Mutating a minibinder against a plant S9 family peptidase

The target was an S9 family peptidase from Mesangiospermae, possibly a single domain of it: METKKIIAPYGTWISPITADAVSRAQKRLHGIAVDGHGHLLWVESRPTEAGRGVLVKEADKHGDEPIDITPDGFAVRTLVHEYAGEAFAVSGDTVVFSNYKDQRLYKQIIGDSVPLPITPDYGGSLVRYADGVFDLRSKSYVTVMEDHRESSLNPTATIVSVSLGGETNQEPKILVGGNDFLAFP

The starting design was a minibinder of 63 residues: MSEAERFVYEYALSIVRSIKEDGQEVTAWQLYRMFRRFIRLAAGIEPDEEELLALAERAVREA

Folding the sequences together gives this model.
Amino acid sequence: METKKIIAPYGTWISPITADAVSRAQKRLHGIAVDGHGHLLWVESRPTEAGRGVLVKEADKHGDEPIDITPDGFAVRTLVHEYAGEAFAVSGDTVVFSNYKDQRLYKQIIGDSVPLPITPDYGGSLVRYADGVFDLRSKSYVTVMEDHRESSLNPTATIVSVSLGGETNQEPKILVGGNDFLAFP
Amino acid sequence: MSEAERFVYEYALSIVRSIKEDGQEVTAWQLYRMFRRFIRLAAGIEPDEEELLALAERAVREA
């Protein structure tokens, strides 16, 4: 949507485009990754779906439309407010993402899997995650956890390990931060 | 280079570097298609293919 009059120099490919328009495009792009097959992935905020964050995979062929990974009922978005980083990560065919509605982490296999939660439901979207990376040796996902359960004004931030081993609702293991500080390996 | 072109190039460069830090690769064509989609979504504008692809090619080369 164009909300202001834009005048650009003649003869450029970006003549009707300003730095402001490009910056707005960048804000709709919420992270970029490559899967195990070399396909580019990104998150789109869909205005026609109430701003739902959808992880998409680039098309295999010359088609213009990417392929949606995130199914209906889910949205890729973290509410971590001390954060400017990622709500998802991918390794091979495995995606882990923060779901907007409940702020739980979900694991999803690219292609046809239903996302499965890998963190407990603490309720109220009070425990939130961002900036995770896969640790393949331990089959875990290491991420920032922002915990609002004790204070909405002064949440605690820790680095935690979340098991990818298939069991849902496992408690994250605190690695760094909180009252029980652990050395980060 | 215009302000808009510089912004696209620098953002593309940052993307390529981030992907390479993860041990992955990305082509200029992949970047072009992604940026084309975002420019269309944000501004309703069809960017010129040759110019946008050239920026993506430069970012891949110089990352």

Every structure here was computed rather than measured, so each effect on binding should likewise be read as a prediction.

1. The first mutant changed V to I at position 8, in the binder's first helix, where the valine rested against target V22. It scored about level with the starting design, which stayed as the baseline, the best design so far. The isoleucine only grazed target V22. Both side chains are branched and hydrophobic, and the extra carbon apparently found nothing useful to fill.

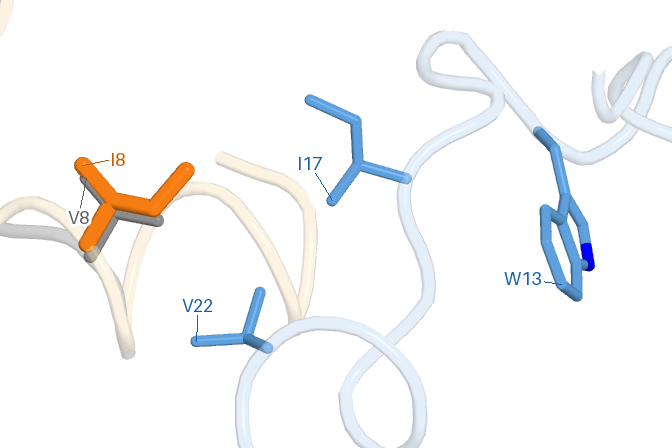
V to I at binder position 8, with the old side chain in gray, the new one in orange and target W13, I17 and V22 in blue. These views use one predicted model apiece and draw its polar contacts as dashes; the description keeps to bonds found in a majority of the models.

2. In the third helix, E to Q at position 51 neutralized a glutamate that lay against target T12 and W13 and hydrogen-bonded to the W13 backbone. The predicted effect was neutral, and the baseline stood. The glutamine had no lasting contact with the target, and the binder shifted, separating its E5, V8 and D48 from target I14, V22 and W13, respectively. These losses did not explain the level result, though they suggested that the contacts were dispensable.

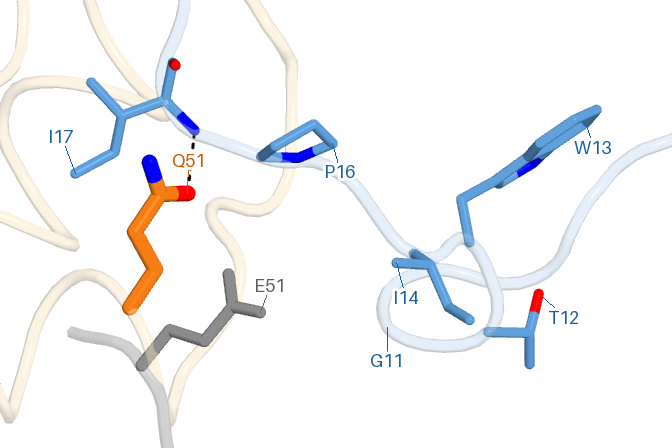
E to Q at binder position 51, shown with target G11, T12, W13, I14, P16 and I17.

3. Next came Q to I at position 30, in the second helix. The glutamine sat against target E58 and formed hydrogen bonds with that residue and with the backbone of target G38. The calculation strongly disfavored this mutant, and it was dropped. The binder could not be placed reliably on the target, so there were no new contacts to read. An isoleucine side chain cannot form hydrogen bonds, and losing those of the glutamine probably removed an anchor.

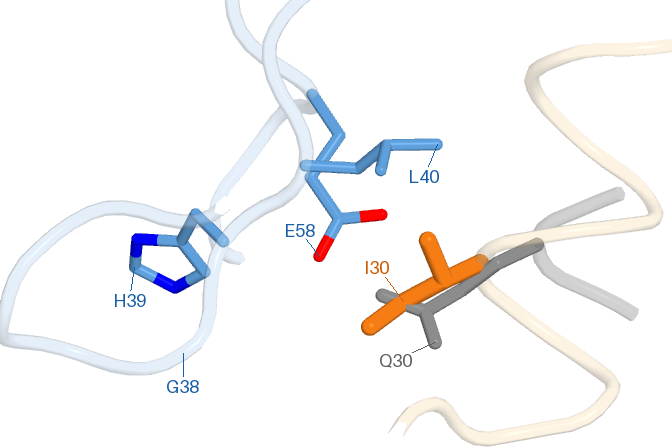
Q to I at binder position 30, shown with target G38, H39, L40 and E58.

4. One turn along the same helix, M to F at position 34 replaced a methionine nestled among target L29, I32, L40 and W42. This mutant was expected to be a stronger binder and became the baseline. The phenylalanine met target L29, I32 and W42, and its rigid ring plausibly suited this hydrophobic patch better than a flexible chain did. Nearby changes may also have mattered: binder F38 traded target W42 for Q26, and binder L41 reached target L29, while binder V8 and Y11 let go of target V22 and L29, respectively.

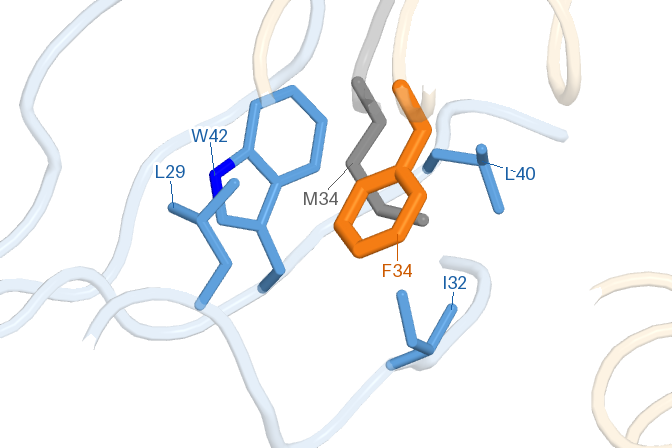
M to F at binder position 34, among target L29, I32, L40 and W42.

5. F to A at position 38, also in the second helix, removed a ring that touched target V22, A25, Q26 and L29. The mutant scored far above the baseline and took its place, with F34 retained. The alanine still contacted target A25 and L29. In the binder's first helix, E3, A4 and F7 picked up target A19, T18 and S23, respectively, while binder L41 lost target L29 and binder A42 lost target A21. The bulky ring may have crowded the target helix, with alanine allowing the two proteins to settle together more comfortably.

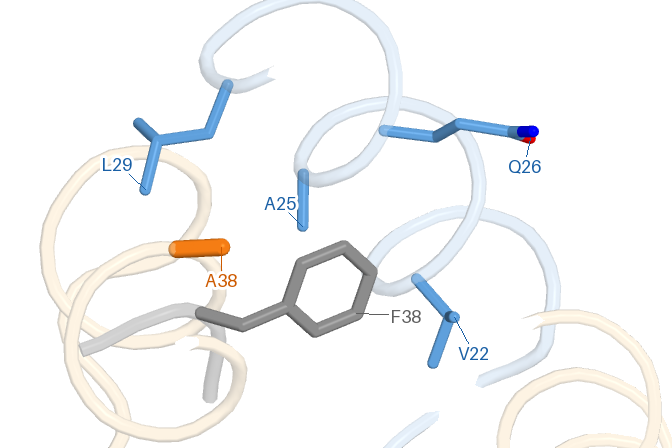
F to A at binder position 38, beside target V22, A25, Q26 and L29.

6. S to T at position 2 altered a loop residue at the binder's N-terminus that had no persistent contact with the target. Predicted binding was essentially unchanged, and the serine stayed. The threonine found no steady partner either, which probably explained the indifference. Elsewhere, gains such as binder A42 meeting target R28 came alongside losses such as binder D48 and E51 leaving target W13.

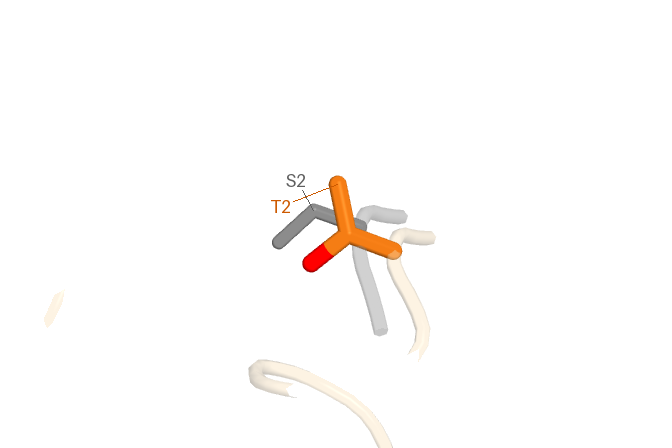
S to T at binder position 2, with no target residue near enough to draw.

7. In the loop between the first two helices, E to T at position 25 replaced a glutamate that just brushed target V34. The calculation neither favored nor disfavored the mutation, and it was not kept. Threonine made the same faint contact. Binder A43 gained target A21, while some packing against target S23 and W13 disappeared. Position 25 seemed too peripheral for its charge to count.

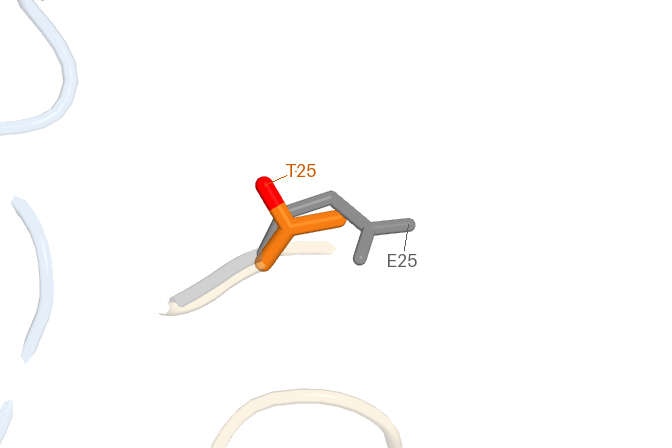
E to T at binder position 25, with no target residue close enough to appear.

8. R to K at position 37 exchanged one positive side chain for another in the second helix. The arginine lay against target L29, W42 and P66 and formed salt bridges with target E44 and E65, despite the like charge of target R46 nearby. The predicted effect was strongly negative, so the arginine remained. Lysine kept the packing partners and the bridge to E44 but lost the bridge to E65, and binder D48 left target W13. Arginine's longer reach and broad guanidinium group probably let it span the acidic residues in a way that lysine's compact amine could not.

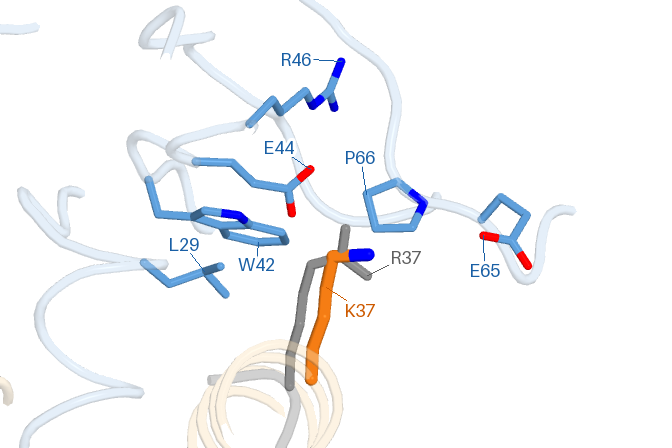
R to K at binder position 37, shown with target L29, W42, E44, R46, E65 and P66.

9. Near the end of the second helix, L to Q at position 41 changed a residue whose backbone hydrogen-bonded to target R28. The mutation was predicted to weaken binding and was set aside. The glutamine made only glancing contact with target R28, L29 and E44, and the backbone hydrogen bond was gone. Leucine may have helped hold this end of the helix in position, with its nonpolar side chain a better neighbor for target L29 than an amide.

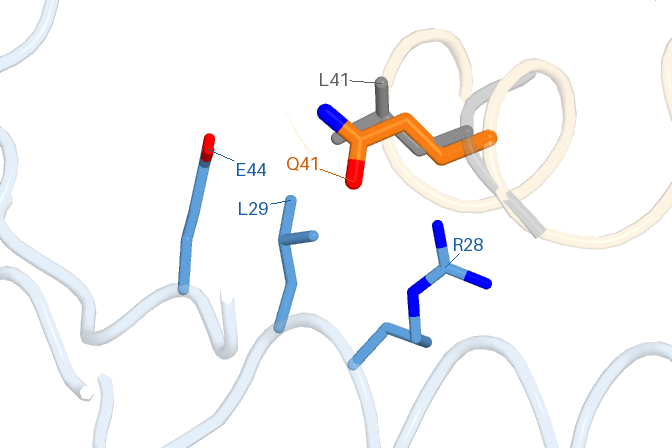
L to Q at binder position 41, near target R28, L29 and E44.

10. L to R at position 41 put a positive charge in place of the same leucine, with its backbone link to target R28. This mutant scored far below the baseline and was discarded. The arginine pressed against target E44 and formed a salt bridge with it, but also approached the positive target R46. The backbone bond vanished again, binder R37 lost target L29, and binder A38 lost target A25. As with glutamine, a polar replacement seemed to unsettle the local fit, and charge repulsion may have added a cost that the new bridge could not repay.

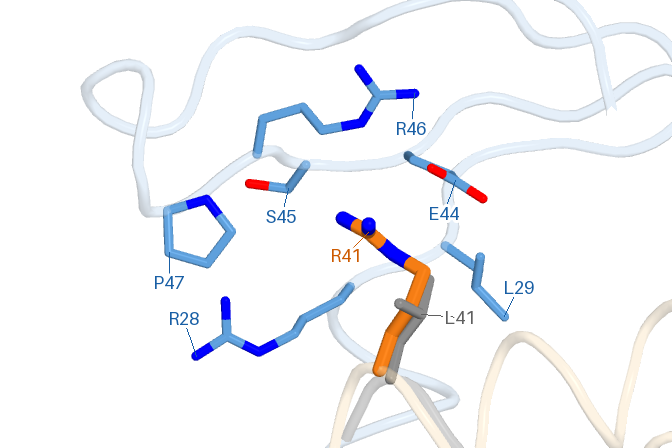
L to R at binder position 41, near target R28, L29, E44, S45, R46 and P47.

11. R to D at position 33 reversed a charge in the second helix, where the arginine formed a salt bridge with target E58 and a hydrogen bond to the backbone of target A59. The mutant was expected to bind about as well as the baseline, which was retained. The aspartate instead leaned on target H62 and hydrogen-bonded to it. Binder Y32 also reached that histidine, and binder V26 and Q30 took over from F34 in contacting target L40. The new interactions may have roughly compensated for the old ones.

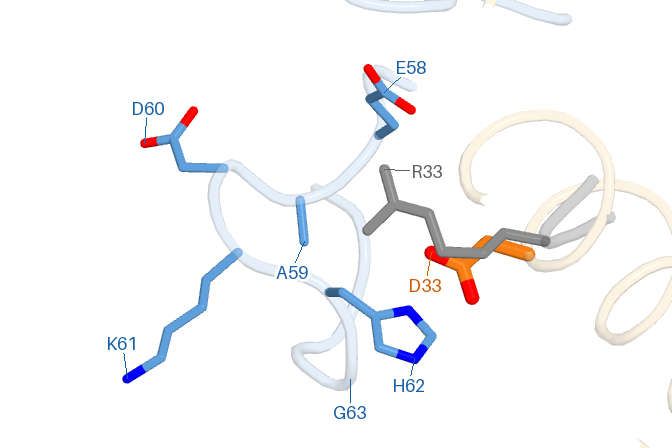
R to D at binder position 33, alongside target E58, A59, D60, K61, H62 and G63.

12. R to Q at position 37 substituted a neutral amide for the arginine that bridged target E44 and E65 and touched target L29, W42 and P66. The result was expected to be a much weaker binder and was not carried forward. Glutamine contacted target W42 and E44 and hydrogen-bonded to the latter, but the salt bridges were lost, along with its packing against L29 and P66. Taken with the lysine mutant, this suggested that the site needed arginine's shape as well as its charge.

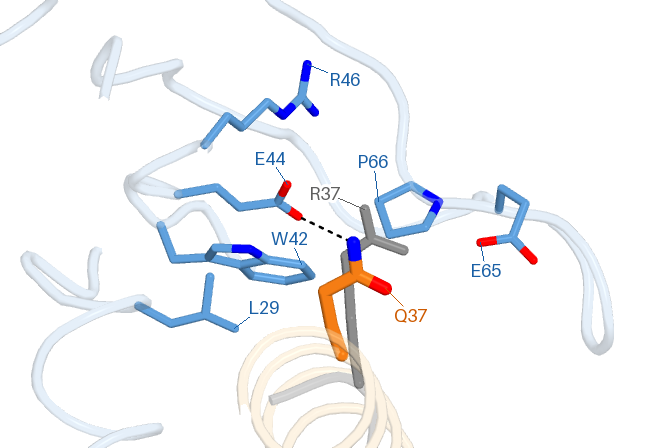
R to Q at binder position 37, shown with target L29, W42, E44, R46, E65 and P66.

13. E to Q at position 25 removed the charge from the loop glutamate that lightly touched target V34. The predicted effect was negligible, leaving the baseline in place. Glutamine likewise only skimmed V34, while binder I45 gained target P16 and binder D48 lost target W13. Like threonine before it, glutamine probably had too little contact here to make a difference.

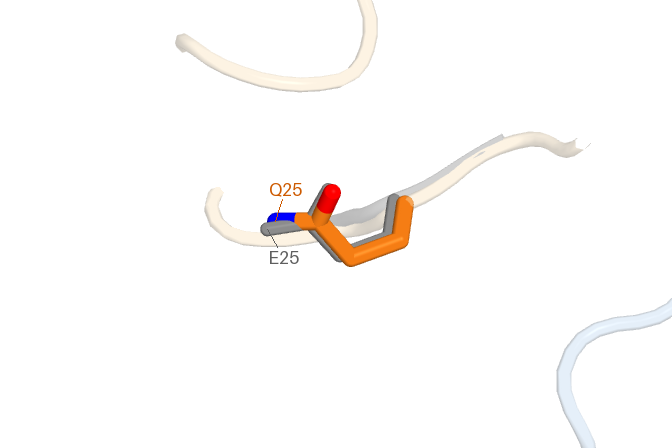
E to Q at binder position 25, with no target residue within drawing range.

14. In the first helix, F to Y at position 7 added a hydroxyl to a ring lying across target V22, S23 and Q26. The mutant scored on a par with the baseline, and phenylalanine was kept. Of those partners, tyrosine held on to V22 alone. An aromatic ring against that valine may have been sufficient, although no nonaromatic residue was tried to test the idea.

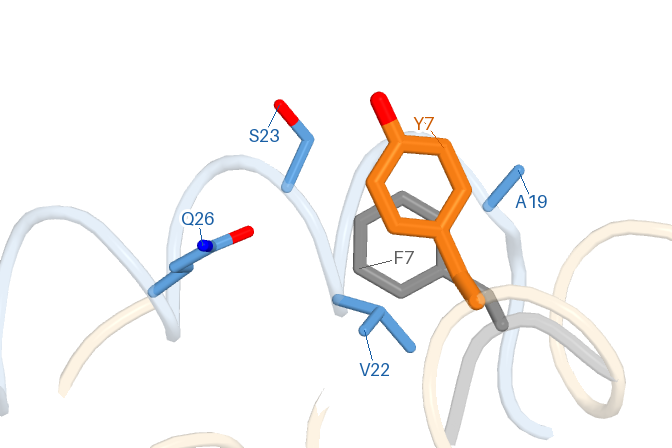
F to Y at binder position 7, beside target A19, V22, S23 and Q26.

15. I to L at position 39 moved the branch point of a second-helix side chain that had only marginal contact with target I17 and A25. The calculation showed no real preference, so the baseline held. Leucine settled more fully against target I17, A21 and A25, and binder L41 and A42 gained packing with target R28. Meanwhile, binder F7 lost target S23 and binder D48 lost target W13, which may have offset the closer local fit.

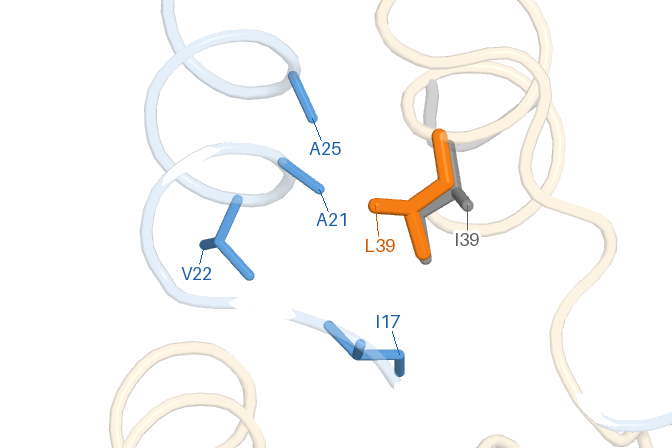
I to L at binder position 39, among target I17, A21, V22 and A25.

The best design overall was mutant 5, which combined M to F at position 34 with F to A at position 38. It scored far above the starting design, and its interface was predicted with confidence.

Its sequence was: MSEAERFVYEYALSIVRSIKEDGQEVTAWQLYRFFRRAIRLAAGIEPDEEELLALAERAVREA

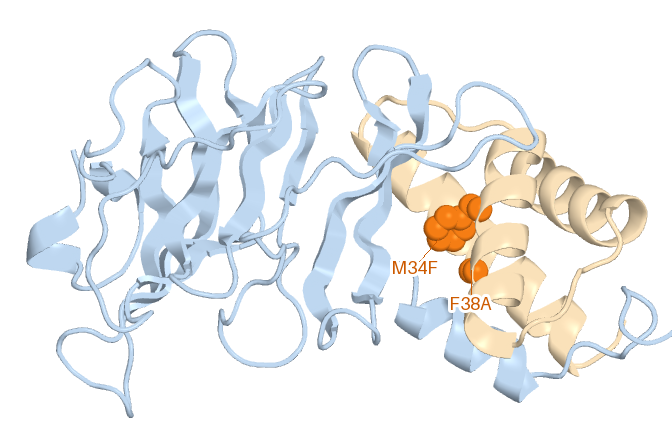
The whole final complex, with the target in pale blue, the binder in pale orange and the side chains that differ from the start as orange spheres.

Against this target, the predictions favored an interface carried by the binder's second helix. They preferred an aromatic ring at position 34, facing target L29, I32, L40 and W42, and a small side chain at position 38, close to target A25 and L29. Around that core they favored a hydrogen-bonding glutamine at position 30 for target G38 and E58, an arginine at position 37 to bridge target E44 and E65, and a nonpolar leucine at position 41. Binder positions 2, 7, 8, 25, 33, 39 and 51 tolerated the mutations tried, without a predicted gain. The choices to avoid, by the same predictions, were a hydrophobic replacement such as isoleucine at position 30, lysine or glutamine at 37, a bulky ring at 38, and a polar residue at 41, especially a positive one close to target R46.